Target: HTH marR-type domain-containing protein

Target sequence: MSEPDQRLYFLLQRAAHQLRTAADRRCVTAAGITTVQLGALFAVEDRPGITQQQLARTLGLRESAVTGLVTRLTTAGLLAKGAHPSEHRAVVLELTDAGAVALDAARPEIDRFNTELRELLGDDGFSRTAAALHRIVHGEE

Starting nanobody, numbered sequentially along the chain: QLQLVESGGGLVQAGGSMRLSCAASRNIRDLYLGWHRQAPGKQRELVAKIEYEYPDYADSVKGRFTISRDNTKNTVYLQMNSLKVEDTAVYYCAAYEYQYSRRYWGQGTQVTVSS

Co-folded model of the target and the binder:
């Protein structure tokens, strides 16, 4: 491969892995949870009463992966299952007090991580990269 | 800190139209933006959000409401058409920075739809 390699698929996979590894280390140290777990807690905070199916769509994960994630988070006491307010047989997810504490502990690290990325890429680079990735994630479908 | 100031609310007849504006105190280019509403005795609910150029809507307003943004004016809009009495609520502008790690709210603007 000549330098630099501009095949975006491979670059994105390498960057995502390196960023996830670094972010997981910080989040585990600060809040005792991984970034995937943190993402789930944020999604429930943003939309209390979200279902597991809705959470899977929000996170871009298969439902089976979300089932395991939710089980671990409820066992850890960070999420709770509740009754749907208008459909009594439906089960929804809510953030517990412990889950809120974990989110609050992680917020400064998430803020710092994004600030470091902005410093690395520069303001214009960060904004253009984020817009391009958002287009890849949402723009075709 | 980010301050959000809504304007454009008021009284409107059912079937009518109204446009809400939300002015931000700084650059909104990298922010996700949205509108929420809270009717008397109900929980606050998401009405519309826009992530960069991609809008998303609650089912109850899809096809009637349009969210848009003007990054040069640091402003987000909600165009509300074919208004119904059940759209009566206090409407809040929201912004999300660094994904979901920070959220900001405006103080709200009242929208009242009379029959």
């Amino acid at each position: 491969m000549s330098e630099p390699d501009q095949r975006l698929y491979f670059l994105l996979q390498r960057a995502a892995h390196q960023l996830r590894t670094a972010a997981d280390r910080r989040c585990v140290t600060a809040a005792g949870i991984t970034t995937v777990q943190l993402g789930a807690l944020f999604a429930v905070e943003d939309r209390p009463g979200i279902t597991q199916q809705q959470l899977a769509r929000t996170l871009g994960l298969r439902e089976s992966a979300v089932t395991g994630l939710v089980t671990r988070l409820t066992t850890a006491g960070l999420l709770a299952k509740g009754a749907h307010p208008s459909e009594h047989r439906a089960v929804v997810l809510e953030l517990t007090d412990a889950g809120a504490v974990a989110l609050d502990a992680a917020r400064p690290e998430i803020d710092r991580f994004n600030t470091e990325l902005r410093e690395l890429l520069g303001d214009d680079g960060f904004s253009r990269t984020a817009a391009a990735l958002h287009r890849i994630v949402h723009g075709e479908e | 800190q980010l301050q959000l100031v809504e304007s454009g609310g008021g009284l409107v007849q059912a079937g009518g139209s109204m446009r809400l504006s939300c002015a931000a105190s700084r650059n909104i280019r990298d922010l996700y933006l949205g509108w929420h509403r809270q009717a008397p005795g109900k929980q606050r609910e998401l009405v519309a959000k826009i992530e960069y150029e991609y809008p998303d809507y609650a089912d109850s307003v899809k096809g009637r409401f349009t969210i848009s943004r003007d990054n040069t004016k640091n402003t987000v809009y909600l165009q509300m058409n074919s208004l119904k009495v059940e759209d009566t609520a206090v409407y809040y502008c929201a912004a999300y920075e660094y994904q979901y790690s920070r959220r900001y709210w405006g103080q709200g603007t009242q929208v009242t739809v009379s029959s």

All structures and binding outcomes described here are computed, not measured.

## Round 1: L33M and Y96I

Q: What happens when the binder takes L33M in CDR1 and Y96I in CDR3?

A: The pair ranks far higher and becomes the working design. Binder position 33 has no steady target contact as leucine or methionine. Tyr96 grazes target Asp46, while the smaller Ile96 grazes target Phe42. Elsewhere, binder Tyr52 stops packing against target Ala131, and binder Arg102 loses its salt bridge to target Asp111. These contacts do not explain the gain, and neither edit can be credited alone.

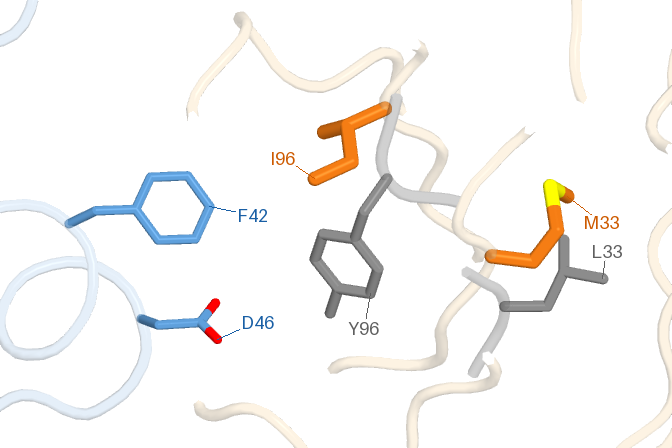
Y96I and L33M, with old side chains in gray, new ones in orange, and target Phe42 and Asp46 in blue. The close-ups each come from a single predicted structure, whose polar contacts are dashed; a bond that most other predictions lack is treated as absent in the text.

## Round 2: E51T and D56K

Q: How does CDR2 respond to replacing two acids through E51T and D56K?

A: The calculation strongly disfavors the pair, and both are dropped. Binder Glu51 rests against target His134, and binder Asp56 forms a salt bridge with target Arg47. The variant has no reliable pose. Lysine would put a positive charge near Arg47, so repulsion may contribute.

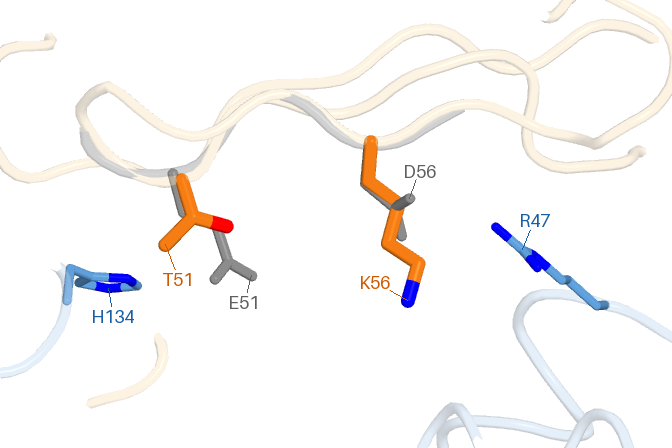
E51T and D56K laid onto the earlier pose, with target Arg47 and His134.

## Round 3: Q99E and S101G

Q: What do Q99E and S101G do in CDR3?

A: Together they are predicted to be very harmful and are not kept. Binder Gln99 only brushes target Ile110 and Asn114, and Ser101 brushes target Phe42, Arg107 and Asp111. The variant cannot be placed confidently. It adds negative charge and backbone freedom, but such light contacts leave the cause unclear.

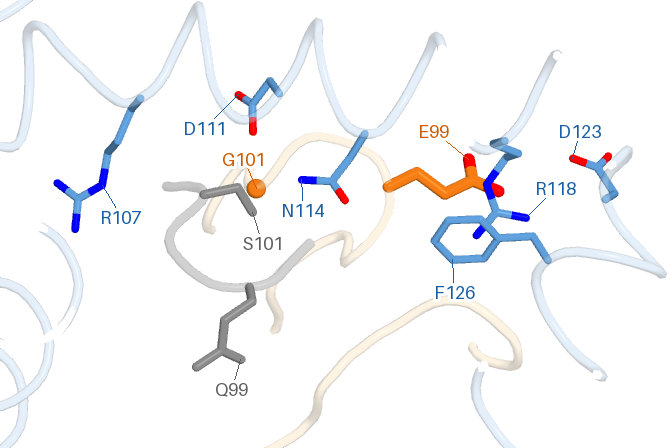
Q99E and S101G laid onto the earlier pose, with target Arg107, Asp111, Asn114 and Arg118.

## Round 4: Y100H and S101G

Q: What if S101G is paired with its CDR3 neighbor Y100H?

A: This variant ranks far lower, so the working design stands. Binder Tyr100 lies against target Leu38, Gly39 and Phe42 and makes a backbone hydrogen bond to target Arg107, while Ser101 makes only glancing contacts. No dependable pose emerges after the edits. A smaller ring beside a flexible glycine may unsettle this version of the loop.

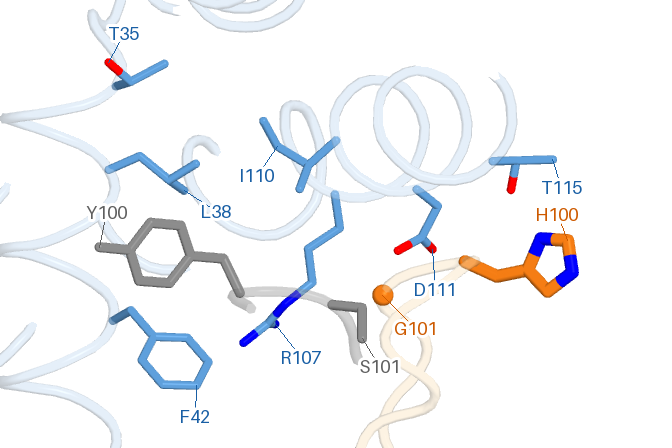
Y100H and S101G laid onto the earlier pose, with target Leu38, Phe42, Arg107 and Asp111.

## Round 5: I96A and Y100H

Q: How does Y100H fare alongside I96A, also in CDR3?

A: The combination is favored, and both edits join the working design. Binder Ala96 gives up isoleucine's faint contact with target Phe42. His100 keeps the Phe42 packing and the backbone bond to target Arg107, but leaves target Leu38 and Gly39.

New hydrogen bonds link binder Gln43 to target Glu94, the backbones of binder Leu46 and target Asp46, and the backbone of binder Ser101 to Arg107. Binder Asp30 loses its salt bridge to target Arg118. The nanobody may be settling differently, bringing its framework into play.

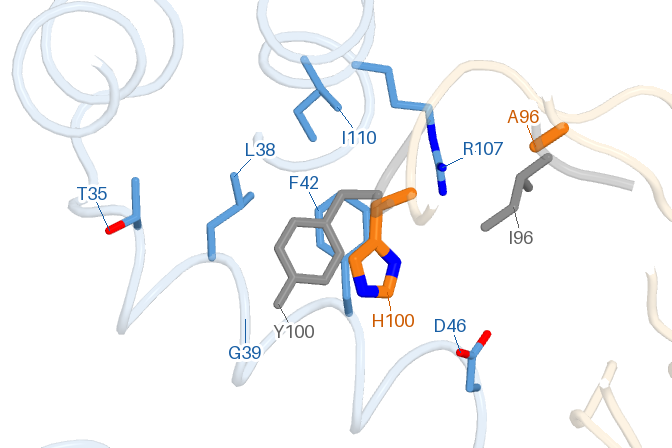
I96A and Y100H, with target Leu38, Gly39, Phe42, Asp46 and Arg107.

## Round 6: S101Y and R102Y

Q: What comes of adding two CDR3 tyrosines, S101Y and R102Y?

A: They are expected to reduce affinity sharply and are discarded. Binder Ser101 hydrogen-bonds to target Asp111 as well as Arg107, while Arg102 only skims those two residues. The variant's placement is uncertain. Two large rings may crowd a stretch that runs close to the target helix.

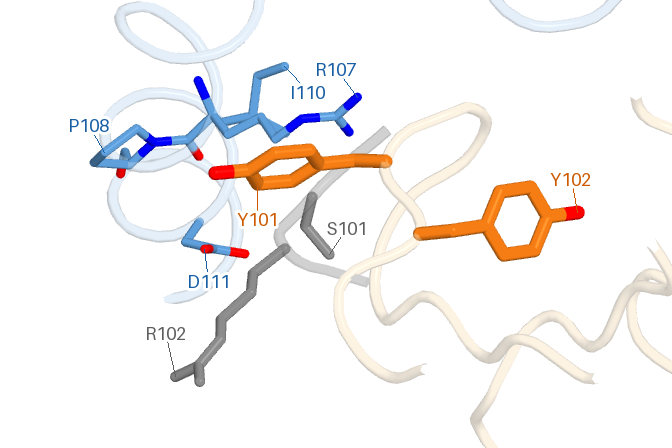
S101Y and R102Y laid onto the earlier pose, with target Arg107, Pro108, Ile110 and Asp111.

## Round 7: Y32D and Y98N

Q: What about exchanging tyrosines for small polar residues, with Y32D in CDR1 and Y98N in CDR3?

A: The result ranks far lower, and both tyrosines stay. Binder Tyr32 has no steady target contact, but Tyr98 packs against target Asn114 and Phe126 and hydrogen-bonds to target Arg118. The variant yields no trustworthy pose. Asparagine probably cannot span those partners, although Y32D may also contribute.

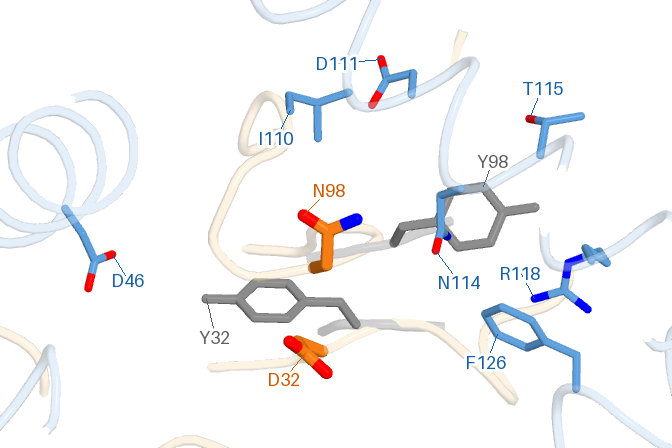
Y32D and Y98N, with target Asp111, Asn114, Arg118 and Phe126.

## Round 8: S101R and R102K

Q: How does CDR3 take the extra positive charge from S101R with R102K?

A: The pair is predicted to be very harmful and is left behind. Binder Ser101 bonds to target Arg107 and Asp111, which Arg102 touches lightly, and the variant has no clear pose. Arginine at 101 could in principle pair with Asp111, but its bulk and its charge near Arg107 may outweigh that.

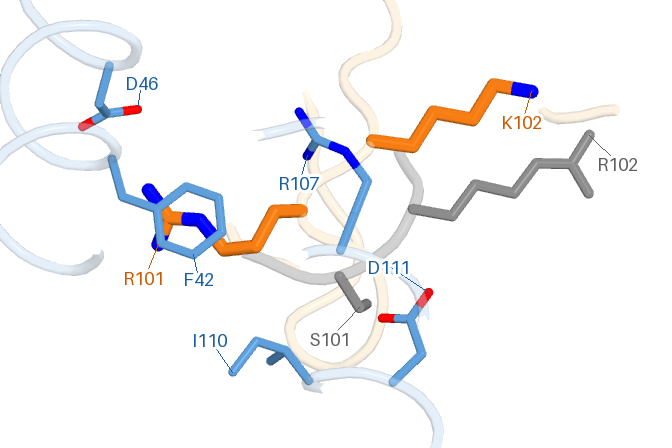
S101R and R102K, with target Arg107, Ile110 and Asp111.

## Round 9: Y98I

Q: What does the single CDR3 edit Y98I do?

A: It is expected to reduce affinity greatly, so Tyr98 stays. Binder Ile98 still meets target Asn114 and picks up target Ile110, but loses the packing against target Phe126 and the hydrogen bond to target Arg118. This suggests that hydrophobicity is not enough, and that the site suits tyrosine's long ring and hydroxyl.

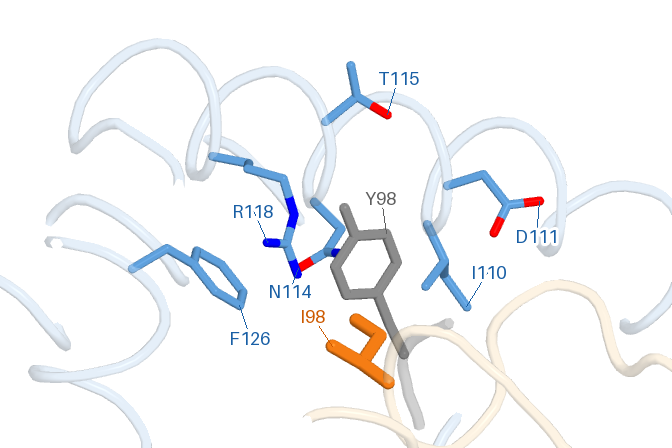
Y98I, with target Ile110, Asn114, Arg118 and Phe126.

## Round 10: H100Y

Q: What happens when H100Y restores the original CDR3 tyrosine?

A: The edit is predicted to be harmless but no better, and His100 remains. Both rings pack against target Phe42, and tyrosine also reaches target Gly39 and Ile110. Binder Arg103 gains a salt bridge to target Glu45, while binder positions 100 and 101 lose their backbone bonds to target Arg107. These changes may cancel out. Since undoing Y100H costs little, I96A probably supplies the gain in round 5.

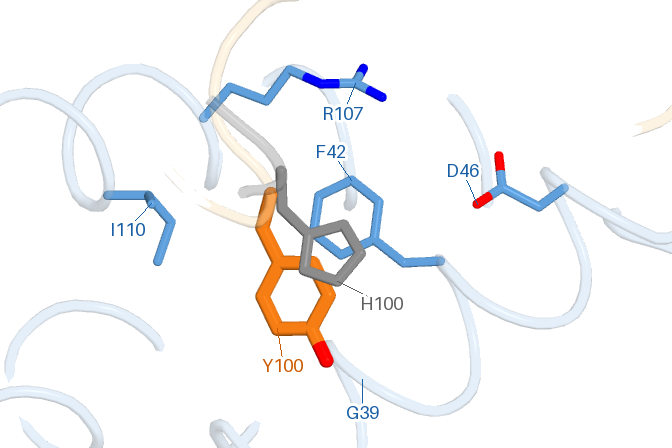
H100Y, with target Gly39, Phe42, Arg107 and Ile110.

## Round 11: A58P

Q: How does the calculation treat A58P in CDR2?

A: It ranks about the same and is not adopted. Binder Ala58 just reaches target Arg47, whereas proline's ring packs against it. The closer contact apparently adds little.

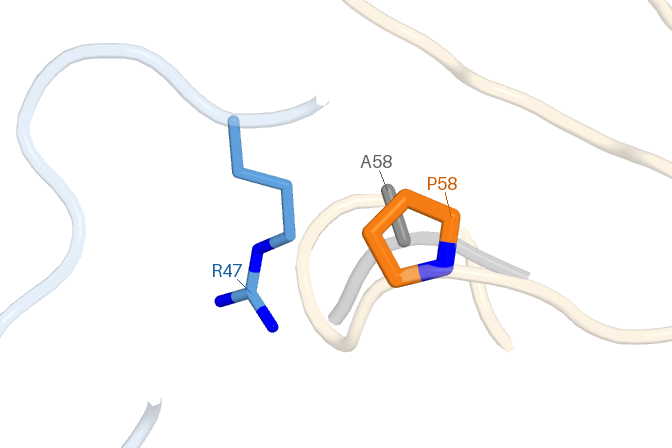
A58P, with target Arg47.

## Round 12: E51L and Y54G

Q: What follows from E51L and Y54G in CDR2?

A: The pair ranks lower, leaving the working design unchanged. Binder Glu51 lies against target His134, and Tyr54 against target His134 and His138. Neither replacement holds a steady contact.

Binder Gln43 trades target Pro48 and Glu94 for a hydrogen bond to target Asp97. Target Asp46 loses its backbone bond to binder Leu46, but gains a salt bridge with binder Lys49 and a hydrogen bond with binder His100. The new polar contacts seem not to repay the losses.

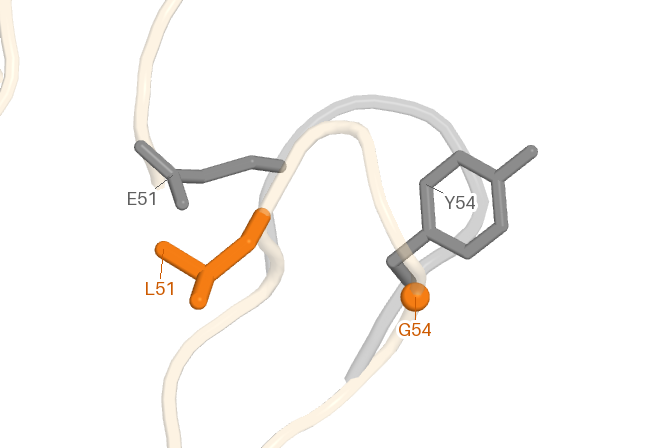
E51L and Y54G, with the old binder laid onto the new pose and no target residue near enough to draw.

## Round 13: E51V and S101R

Q: What is the effect of E51V in CDR2 with S101R in CDR3?

A: The pair is strongly disfavored, and neither edit is kept. Binder Glu51 contacts target His134, Ser101 bonds to target Arg107 and Asp111, and the variant cannot be positioned reliably. S101R also appears in round 8, which casts suspicion on it, though neither round isolates it.

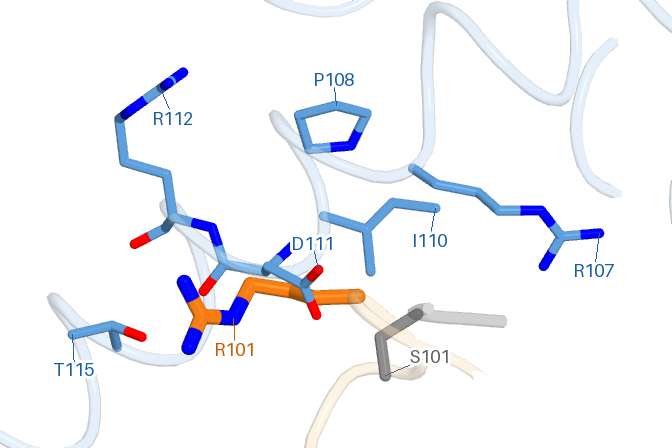
S101R laid onto the earlier pose, with target Arg107, Ile110, Asp111 and Arg112.

## Round 14: S101G

Q: What does S101G do by itself in CDR3?

A: It is predicted to be helpful and enters the working design. Binder Gly101 loses serine's hydrogen bond to target Asp111 but keeps the backbone bond to target Arg107. Asp111 now takes a backbone hydrogen bond from binder Arg102 and packs against binder Tyr98. Binder Gln43 moves its hydrogen bond from target Glu94 to the backbone of target Leu95.

Removing the side chain may let the loop fit the helix more closely. Rounds 3 and 4 include the same edit with other partners and with Ile96 present, so those losses probably reflect its context.

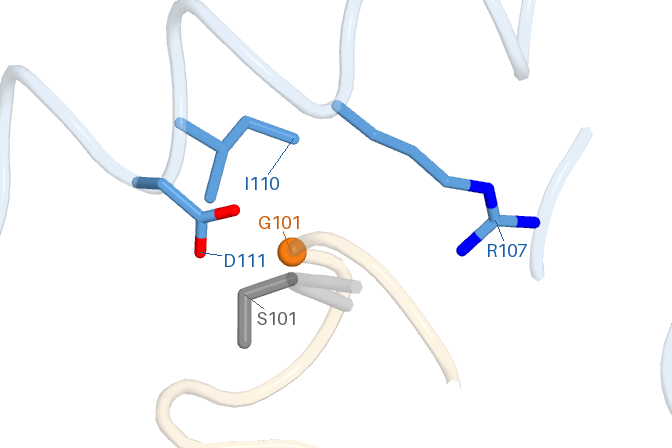
S101G, with target Arg107, Ile110 and Asp111.

## Round 15: E53M and Y54F

Q: What if CDR2 becomes less polar through E53M and Y54F?

A: A large drop in affinity is expected, and the edits are set aside. Binder Glu53 has no steady target contact, while Tyr54 leans on target His138. The variant has no convincing pose. Phenylalanine preserves the ring, so the contacts do not readily explain the drop.

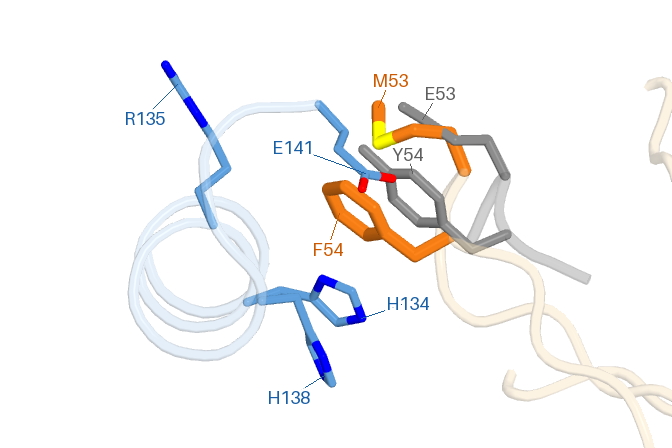
E53M and Y54F, with target His134, Arg135, His138 and Glu141.

## Round 16: G101P and R103K

Q: How do G101P and R103K play out in CDR3?

A: They rank far lower and are not carried forward. Binder Gly101 makes its backbone bond to target Arg107, and binder Arg103 forms a salt bridge with target Glu45 despite lying near Arg107's like charge. The variant's pose is unresolved. Proline restricts the backbone and lacks an amide hydrogen, while lysine has less reach than arginine, so either could be responsible.

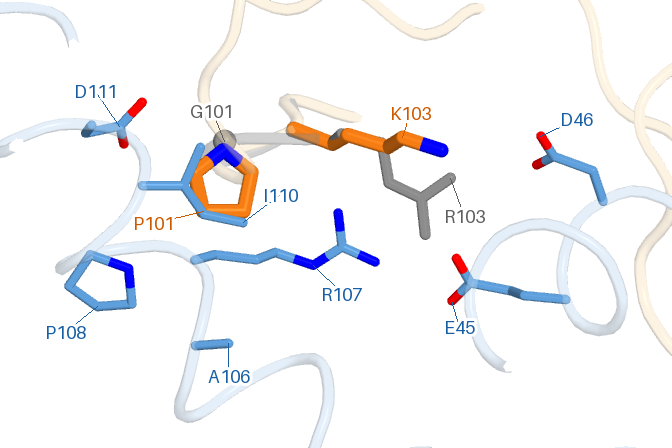
G101P and R103K laid onto the earlier pose, with target Glu45, Asp46, Arg107 and Asp111.

## Round 17: G101F

Q: What happens when G101F puts an aromatic ring at this CDR3 position?

A: The calculation strongly disfavors it, so Gly101 stays. Glycine's backbone bonds to target Arg107, whereas the phenylalanine variant cannot be placed with confidence. Limited room is a plausible reason, consistent with glycine outranking serine and with the low ranks of pairs containing tyrosine, arginine or proline here.

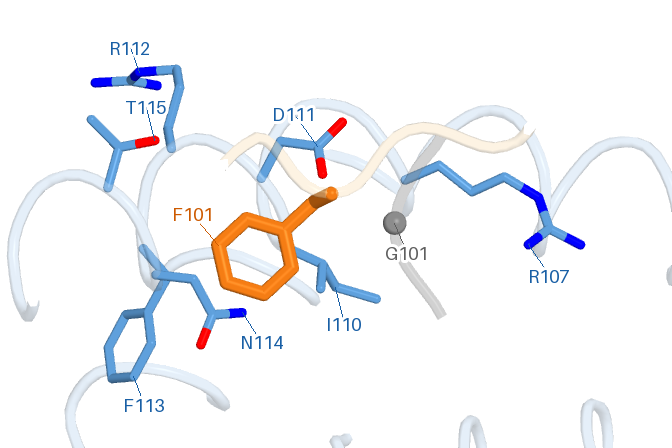
G101F laid onto the earlier pose, with target Arg107, Ile110, Asp111 and Asn114.

## The final design and what the target wants

The best design overall comes from round 14 and carries L33M, Y96A, Y100H and S101G relative to the start. It ranks far higher than the starting nanobody, and its interface is predicted with moderate confidence.

Final sequence: QLQLVESGGGLVQAGGSMRLSCAASRNIRDLYMGWHRQAPGKQRELVAKIEYEYPDYADSVKGRFTISRDNTKNTVYLQMNSLKVEDTAVYYCAAAEYQHGRRYWGQGTQVTVSS

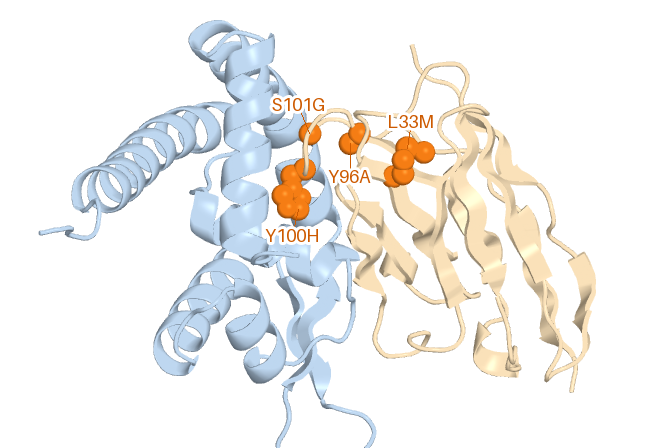
The whole final complex, with the target pale blue, the binder pale orange and side chains that differ from the start as orange spheres.

The predictions favor a CDR3 that fits closely against the target helix running through Arg107 to Arg118. On the binder, that means tyrosine at 98 to reach target Asp111, Asn114, Arg118 and Phe126, and histidine or tyrosine at 100 against target Phe42. They favor small residues nearby: alanine at 96 and glycine at 101. The backbones of binder Gly101 and Arg102 bond to target Arg107 and Asp111, and binder Arg103 pairs with target Glu45.

Other modelled contacts are not tested singly. The rings of binder Tyr52 and Tyr54 meet target His134 and His138. In the binder's framework, Gln43 and Glu45 rest against target Pro48, Leu46 makes a backbone bond with target Asp46, and Asp59 pairs with target Arg47.

The predictions argue against bulk at binder position 101 and against shortening Tyr98. They also disfavor every pair of edits that removes an acid from CDR2, although no single edit there can take the blame.